The target was a type II toxin-antitoxin system RelE/ParE family toxin from Maricaulis.

Target sequence: MGRDWRLTPLAEQSLREIARWTIETFGQNQAAAYMNDLIARCSELANGQAFEQNCSQLVDSAMPEDMCFSRCGQHFIVFVRDSDFVTIIEILHARSNLPARLSNLGEK

Starting binder: MSKNRFVSPSEAKRILLEVFVEYIAEKKLAEDFVRVYKLFSKLFSPSELSELFKELLEKFKKKQ

Co-folded model of the target and the binder:
């Protein structure tokens, strides 16, 4: 059971970009609520309290079986889990080309 | 290019605050500083938030 979470550098970059974009698009109040929801979802995933699905449901069978996602608002939080951590690999917009984006993550 | 270091939950919260403060400083939106301070009061202790806010304001004031 995971007790903590962490971001990869790729997920960190996406978090910065999402925060900036939501501030510019919706203003600070809505952006802060949205970004707080993303952070809270990461904690819920680490505690085993959030709904998650296997990424193989979105792309062909080339994906790692342990790579999962959880939708939060307009984004998918893509992660893997081991005994110590939920590691957030990337945060992808739901309207992006998810099969292509997830396939690239599997290669890296 | 991304670095090979993981980012902890406390670092992620600091990153979010940094993005908000940078935006406000760039746009010179003085009234939004108080709003952002309140918005992040649940993510940081009061002393932690006060210190981070001072540091970030100085950081981005020098960039202007």
């Amino acid at each position: 059971m995971g007790r903590d979470w962490r971001l990869t550098p790729l997920a960190e970059q996406s978090l910065r970009e999402i925060a900036r974009w939501t501030i510019e698009t919706f203003g600070q109040n809505q952006a802060a609520a949205y970004m707080n929801d993303l952070i809270a979802r990461c904690s819920e995933l680490a505690n085993g309290q959030a709904f998650e699905q296997n990424c193989s449901q979105l792309v062909d069978s080339a994906m790692p079986e342990d790579m999962c996602f959880s939708r939060c608002g307009q984004h998918f939080i893509v992660f893997v889990r081991d005994s110590d951590f939920v590691t957030i690999i990337e945060i992808l917009h739901a309207r992006s080309n998810l099969p292509a984006r997830l396939s690239n993550l599997g290669e890296k | 290019m991304s670095k090979n270091r993981f980012v902890s939950p406390s670092e992620a919260k600091r990153i979010l605050l940094e993005v908000f403060v940078e935006y406000i400083a760039e746009k010179k939106l003085a009234e939004d500083f108080v709003r952002v301070y309140k918005l992040f009061s649940k993510l940081f202790s009061p002393s932690e938030l006060s210190e981070l806010f001072k540091e970030l304001l100085e950081k981005f004031k020098k960039k202007q």

All structures and outcomes below came from a predictive model and may differ from real binding.

The first mutant combined F6E, P9L, L16M and D32L. Binder Phe6 had rested on target Arg6, Thr8 and Thr87, Pro9 on target Trp5, and Leu16 on target Leu15, Met35 and Ile39, while Asp32 hydrogen-bonded to target Gln28. Predicted binding was far weaker than for the starting design, which remained the current lead. No reliable complex emerged, perhaps because several anchors changed together.

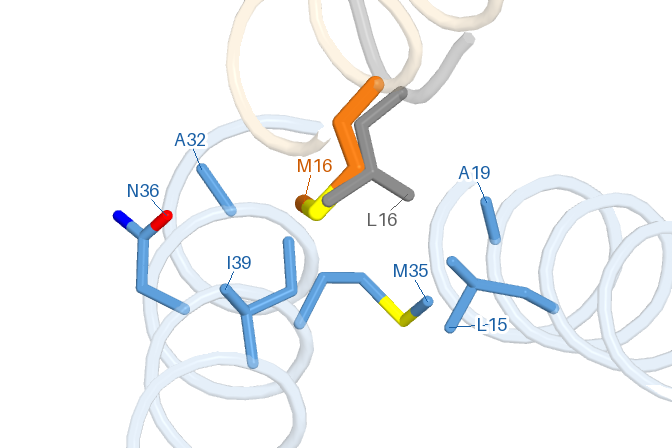
L16M near target Leu15, Met35 and Ile39, with the old side chain gray, the new one orange and target residues blue. Each close-up shows one of several predicted models, with close polar atoms joined by dashes; the description keeps to bonds found in a majority of the models.

Next came K13Y, I15E, L16K and V19N. Binder Lys13 had grazed target Ile39, Ile15 lay against target Glu12 and Arg16, Leu16 occupied its hydrophobic patch, and Val19 met target Arg16, Ala19 and Arg20. This mutant was expected to bind far less avidly and was dropped. Its placement was uncertain; polar side chains probably suited the helix's nonpolar face poorly.

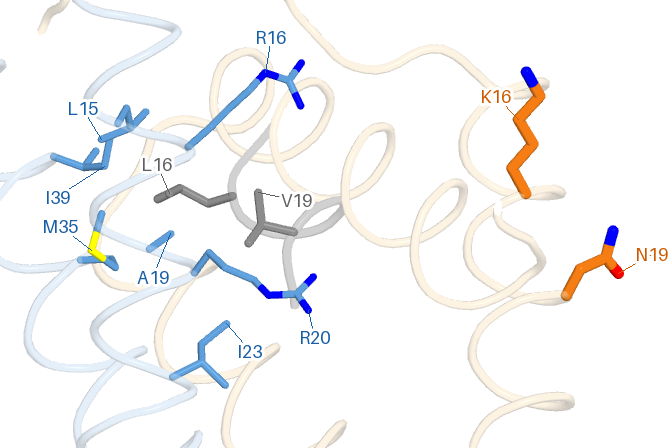
L16K and V19N overlaid on the earlier pose, near target Leu15, Ala19 and Met35.

F20H and I24A changed binder Phe20, which contacted target Ile23, Gln28, Ala31 and Ala32, and binder Ile24, which brushed target Gln28. Modelled binding was superior, and the pair became the current lead. His20 kept those contacts and added hydrogen bonding to target Gln28, which binder Arg35 now also touched. Histidine's polar ring plausibly suited this partly polar site, although Ala24 may have contributed.

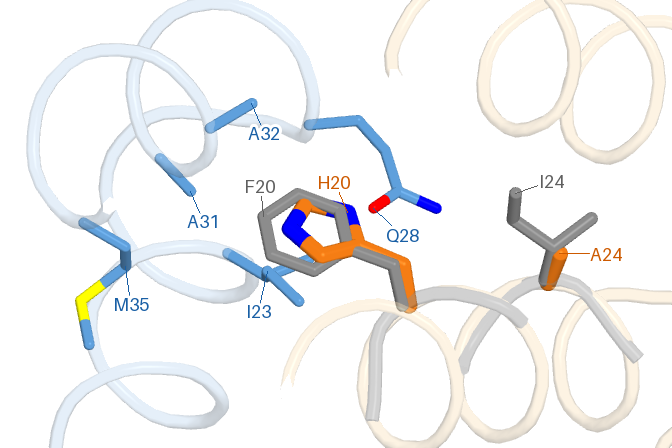
F20H and I24A beside target Ile23, Gln28 and Ala32.

L16P and V19G replaced the binder side chains facing target Leu15, Met35 and Ile39, and Arg16, Ala19 and Arg20, respectively. Adding them was predicted to weaken binding greatly, so neither was kept. The model found no dependable arrangement. Both proline and glycine tend to destabilize helices, a likely cause alongside lost packing.

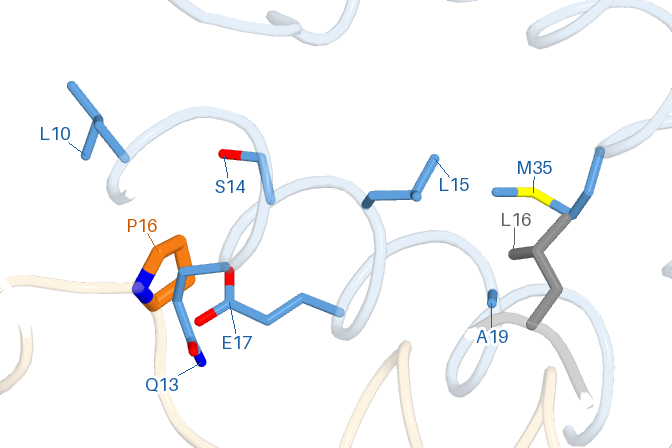
L16P overlaid on the earlier pose, near target Leu15, Ala19 and Met35.

L39N altered a leucine in the binder's second helix that lay against target Gln28, Asn29 and Ala32. The prediction was enhanced binding, and Asn39 joined the current lead. It still touched target Ala32 and hydrogen-bonded to target Asn29, while binder Asp32 and Val36 gained contact with target Gln28. An amide apparently matched these polar neighbors better than a hydrocarbon.

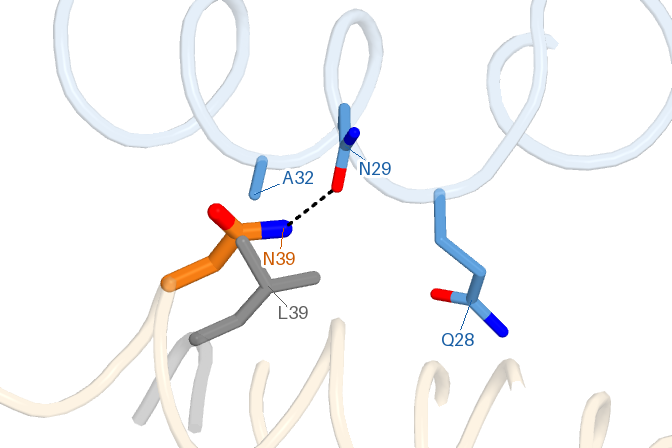
L39N with target Gln28, Asn29 and Ala32.

K13H and Y23K changed binder Lys13, which lay on target Ile39, and Tyr23, which covered target Ile23 and Glu24. Computed binding strength fell below the current lead's, and both were discarded. His13 kept its contact and Lys23 formed a salt bridge with target Glu24, but binder Asp32 and Arg35 lost target Gln28. The new charge pair may not have repaid those losses.

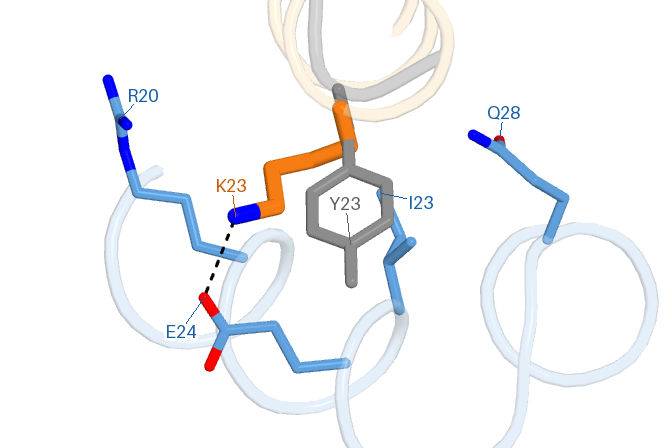
Y23K near target Ile23 and Glu24.

The next mutant carried S2N, I15V, V21F and Y23V. Binder Ser2 and Val21 had no stable target contacts; Ile15 met target Glu12 and Arg16, and Tyr23 met target Ile23 and Glu24. It was expected to bind more avidly, and all four entered the current lead. Val15 kept the same partners, Val23 sat against target Arg20 and Ile23, and Asn2 and Phe21 made no lasting contact. The compact valines may have fitted better, but the contacts offered no clear explanation: binder Asp32 lost its hydrogen bond, and binder Glu26 approached the like-charged target Glu24.

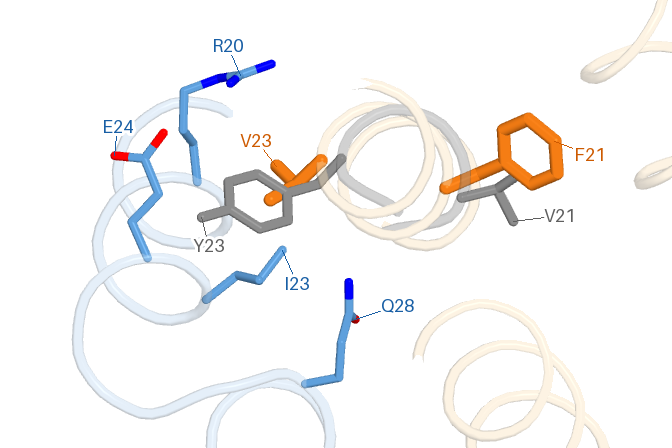
Y23V and V21F, with target Arg20, Ile23 and Glu24.

V15I, H20F, V23F and S50A followed. Binder Val15 had touched target Glu12 and Arg16, His20 hydrogen-bonded to target Gln28, Val23 met target Arg20 and Ile23, and Ser50 had no steady partner. Predicted binding was inferior, and the current lead stood. Phe20 could not make the hydrogen bond, Phe23 lost target Arg20, and binder Glu18 lost its salt bridge to target Arg16. These losses apparently outweighed new hydrogen bonds from binder Asp32 and Val36 to target Gln28.

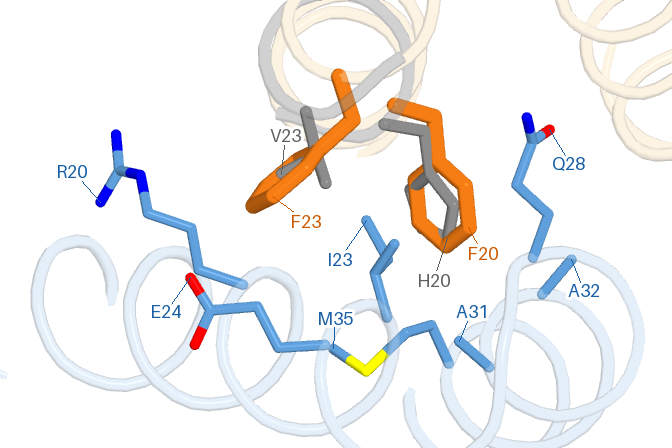
H20F and V23F near target Arg20, Ile23 and Gln28.

L16F alone enlarged the binder residue lying among target Leu15, Met35 and Ile39. The model expected weaker binding, so leucine stayed. Phe16 kept those partners and reached target Ala19, while binder Val36 lost target Gln28. The rigid ring possibly fitted less comfortably despite touching more of the target.

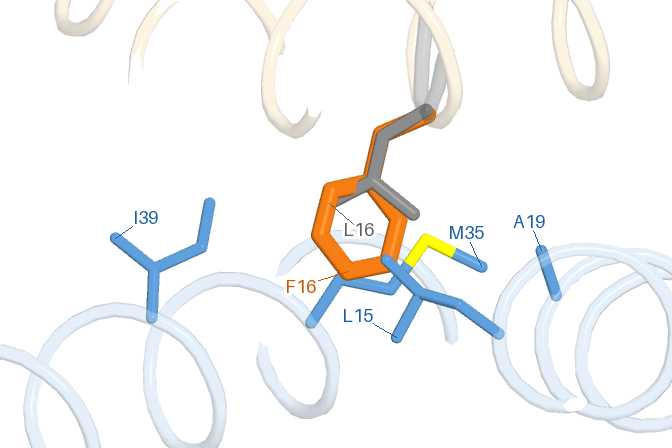
L16F among target Leu15, Ala19, Met35 and Ile39.

K3I, N4A, V15K and A24F were combined next. Binder Lys3 and Asn4 had skimmed target Pro9, Val15 contacted target Glu12 and Arg16, and Ala24 grazed target Gln28. The forecast was sharply reduced binding, and none was retained. Lys15 kept valine's partners but formed no salt bridge with target Glu12, and binder Glu18 lost its bridge to target Arg16. A positive charge beside that arginine may have been unfavorable, though it was not tested alone.

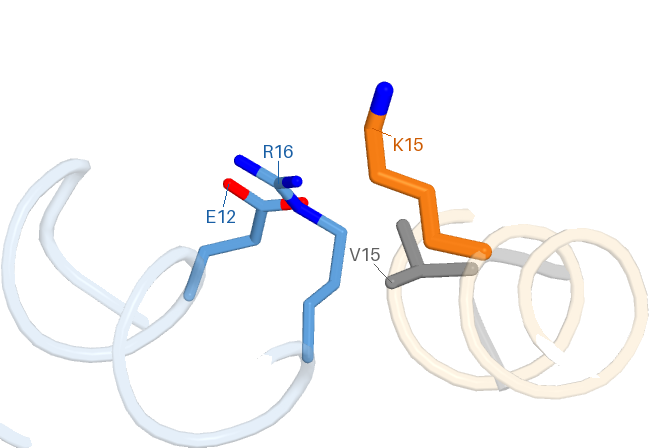
V15K beside target Glu12 and Arg16.

F6P and L43M changed binder Phe6, which spanned target Arg6, Thr8 and Thr87, and Leu43, which only brushed target Asn36. Predicted binding was about level with the current lead, which stayed unchanged. Pro6 retained only target Arg6, while Met43 settled against target Asn36. Either the ring's extra contacts mattered little or methionine compensated.

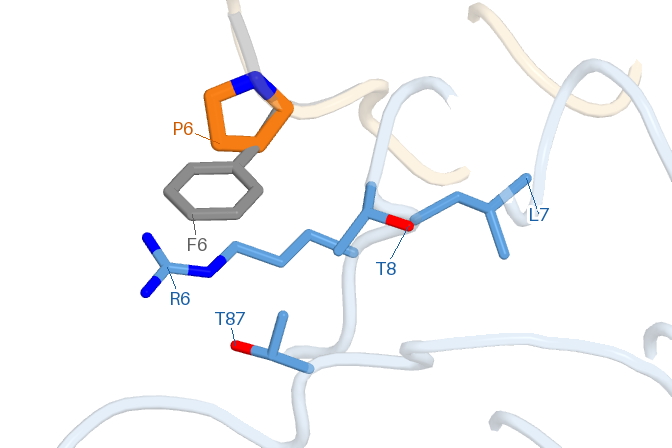
F6P near target Arg6, Thr8 and Thr87.

Another mutant combined K3R, H20W, A24Y and R35F. Binder Lys3 had grazed target Pro9, and Ala24 target Gln28; His20 met target Ile23, Gln28, Ala32 and Met35, and Arg35 met target Gln28 and Asn29. It was expected to bind much less avidly and was set aside. Tyr24 gained a hydrogen bond to target Gln28, but Trp20 and Phe35 touched only that residue, and binder Glu26 lost its salt bridge to target Arg20. The bulky rings probably crowded this region.

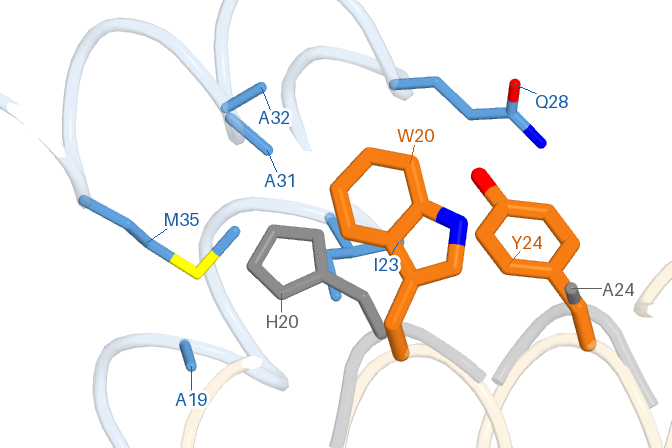
H20W and A24Y near target Ile23, Gln28 and Ala32.

E18D and E26Q altered the binder glutamates that formed salt bridges with target Arg16 and Arg20, respectively. Modelled binding was inferior, so both glutamates stayed. Asp18 had no stable contact, and Gln26 only skimmed target Arg20. Aspartate was probably too short and glutamine lacked the charge; removing the repulsion with target Glu24 apparently did not compensate.

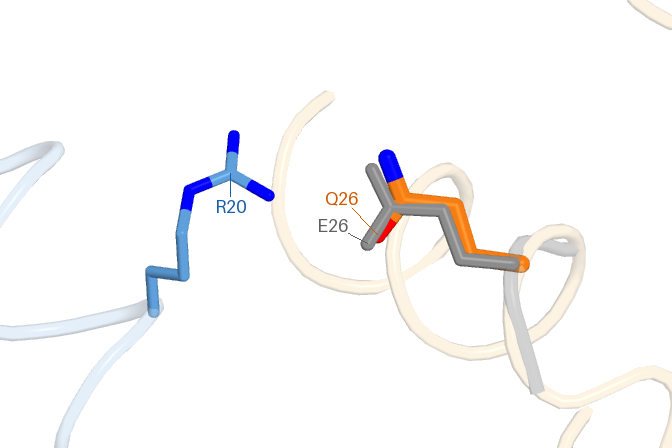
E26Q beside target Arg20.

R5L, A12G, L16D and E18Y came next. Binder Arg5 had brushed target Pro9, Ala12 rested on target Trp5, Leu16 filled the hydrophobic patch, and Glu18 paired with target Arg16. These substitutions were predicted to weaken binding severely and were rejected. No trustworthy complex was obtained. Burying aspartate among nonpolar residues was a plausible cause, as were the lost salt bridge and a helix loosened by glycine.

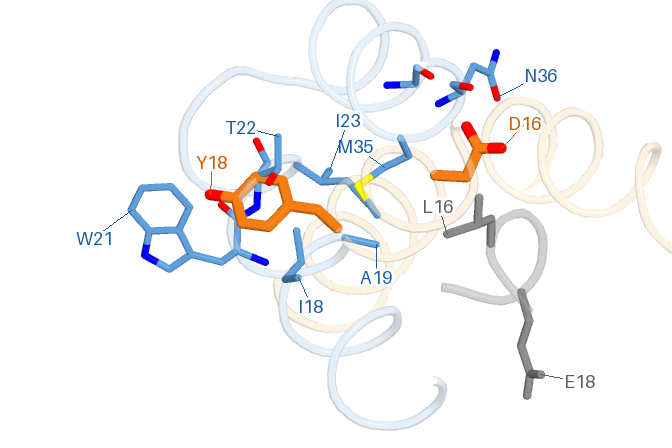
L16D and E18Y overlaid on the earlier pose, with target Ala19, Ile23 and Met35.

V7I, K13W, V23Y and E26D were tried together. Binder Val7 had touched target Leu7 and Glu12, with backbone hydrogen bonding to the former. Binder Lys13 grazed target Ile39, Val23 met target Arg20 and Ile23, and Glu26 paired with target Arg20. The prediction was greatly reduced binding, leaving the current lead in place. Ile7 kept the backbone bond, and it, Trp13 and Tyr23 all reached additional target residues. However, target Arg20 lost its partners at binder positions 23 and 26, and binder Asn39 lost its contacts, which probably cost more.

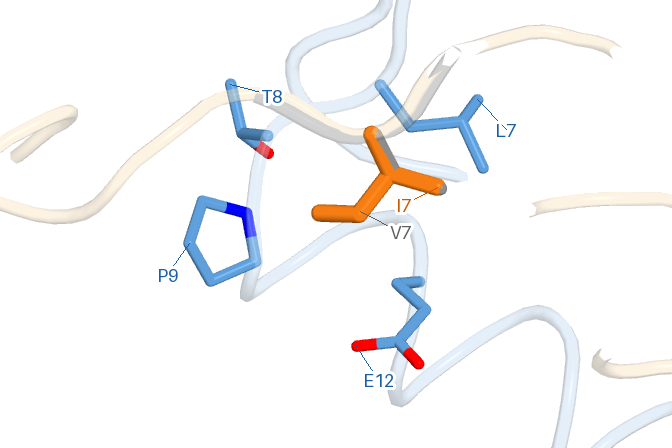
V7I with target Leu7, Pro9 and Glu12.

N4G removed a binder loop side chain that had only skimmed target Pro9. Computed binding strength was essentially unchanged, and Asn4 stayed. Gly4 made no steady contact, suggesting that the original touch contributed little.

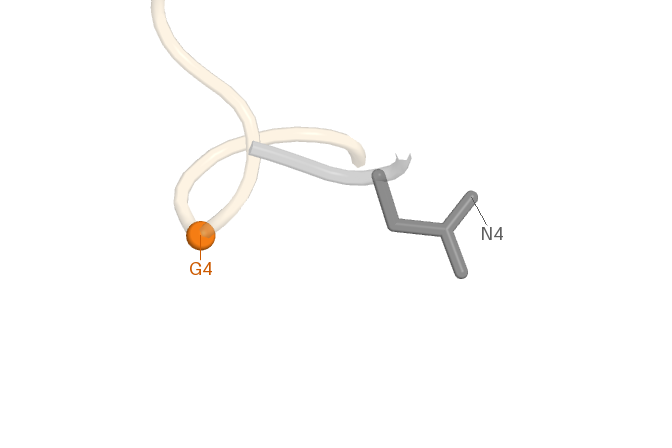
N4G with the old binder overlaid on the new pose and no target residue close enough to draw.

F6Y, V19I, H20Q and N39K formed the next mutant. Binder Phe6 had spanned target Arg6, Thr8 and Thr87, and Val19 met target Arg16, Ala19 and Arg20; His20 and Asn39 hydrogen-bonded to target Gln28 and Asn29, respectively. It was expected to bind far less avidly and was dropped. Tyr6 kept its partners, and Gln20 kept the hydrogen bond but lost much of the ring's packing. Ile19 and binder Glu18 lost target Arg16, and Lys39 disengaged. The damage was probably cumulative.

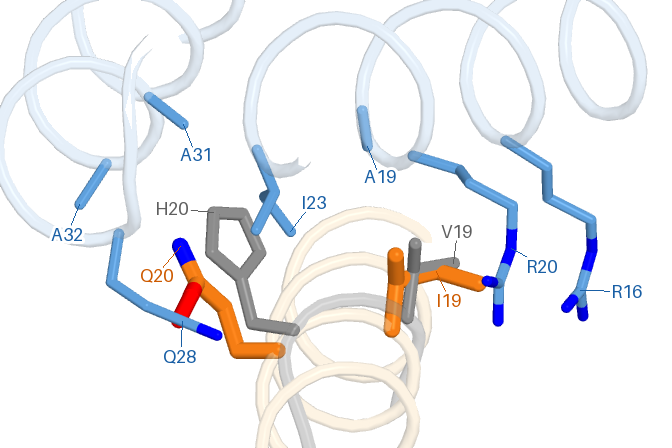
H20Q and V19I near target Ala19, Arg20, Ile23 and Gln28.

E22P replaced a glutamate in the binder's first helix that formed a salt bridge with target Arg20. Predicted binding was far inferior, so Glu22 remained. The model could not place the mutant reliably. Proline removed the charge and, lacking a backbone NH, probably also disrupted the main binding helix.

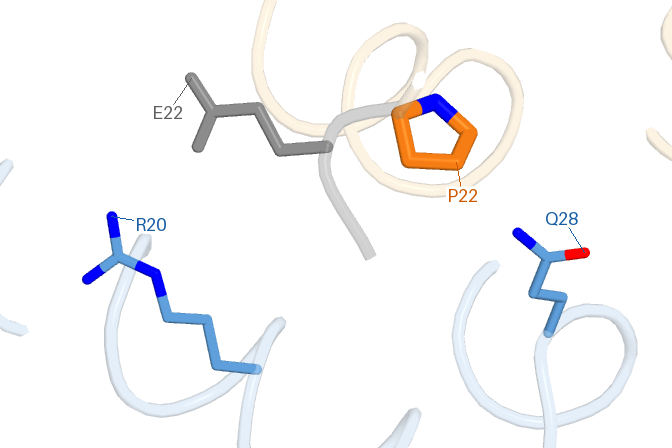
E22P with target Arg20 and Gln28.

F6Y, L16I, H20E and E26K changed binder Phe6 beside target Arg6, Leu16 in the hydrophobic patch, His20 between target Ile23, Gln28, Ala32 and Met35, and Glu26 opposite target Arg20. They were expected to make binding much weaker, and none was kept. Tyr6 and Ile16 preserved their contacts, but Glu20 retained only target Ile23, Lys26 had no stable partner, and binder Asp32 and Arg35 lost target Gln28. The charge changes were the likeliest cause.

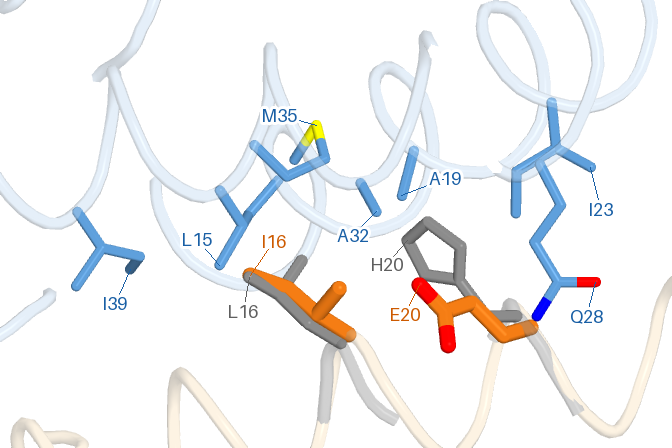
H20E and L16I near target Leu15, Ile23, Gln28 and Met35.

The best design overall carried S2N, I15V, F20H, V21F, Y23V, I24A and L39N. It was predicted to bind far better than the starting binder, with a confidently modelled interface.

Final binder: MNKNRFVSPSEAKRVLLEVHFEVAAEKKLAEDFVRVYKNFSKLFSPSELSELFKELLEKFKKKQ

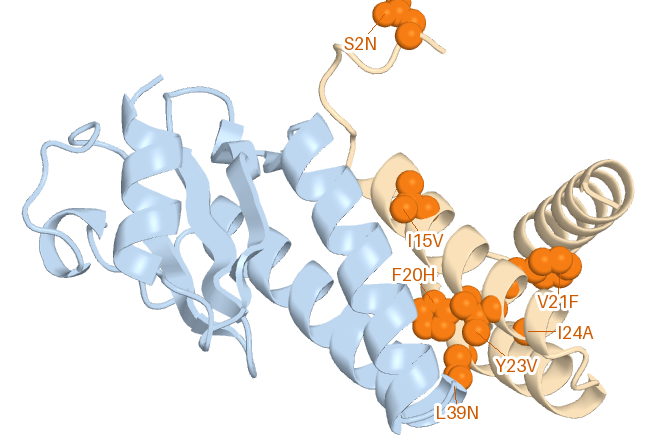
The final complex, with the target pale blue, the binder pale orange and side chains differing from the start as orange spheres.

The predictions favored an intact first helix with a nonpolar face of modest-sized side chains. Binder Leu16 suited target Leu15, Met35 and Ile39; every mutant that replaced it fared worse, though only phenylalanine was tested alone. Valines at binder positions 15, 19 and 23 followed the target helix from Glu12 to Ile23. At one end, binder Pro9 and Ala12 rested on target Trp5, and Val7 paired its backbone with target Leu7.

Around this core, the predictions favored specific polar partners. Binder glutamates at 18, 22 and 26 had the reach and charge for target Arg16 and Arg20, binder His20 combined ring packing with hydrogen bonding to target Gln28, and binder Asn39 matched target Asn29. They disfavored proline within the first helix and, with less certainty because substitutions were grouped, charges on its nonpolar face, large rings at binder positions 20 and 23, and shortened or neutralized glutamates. Extra contacts were a poor guide when they came at the expense of these interactions.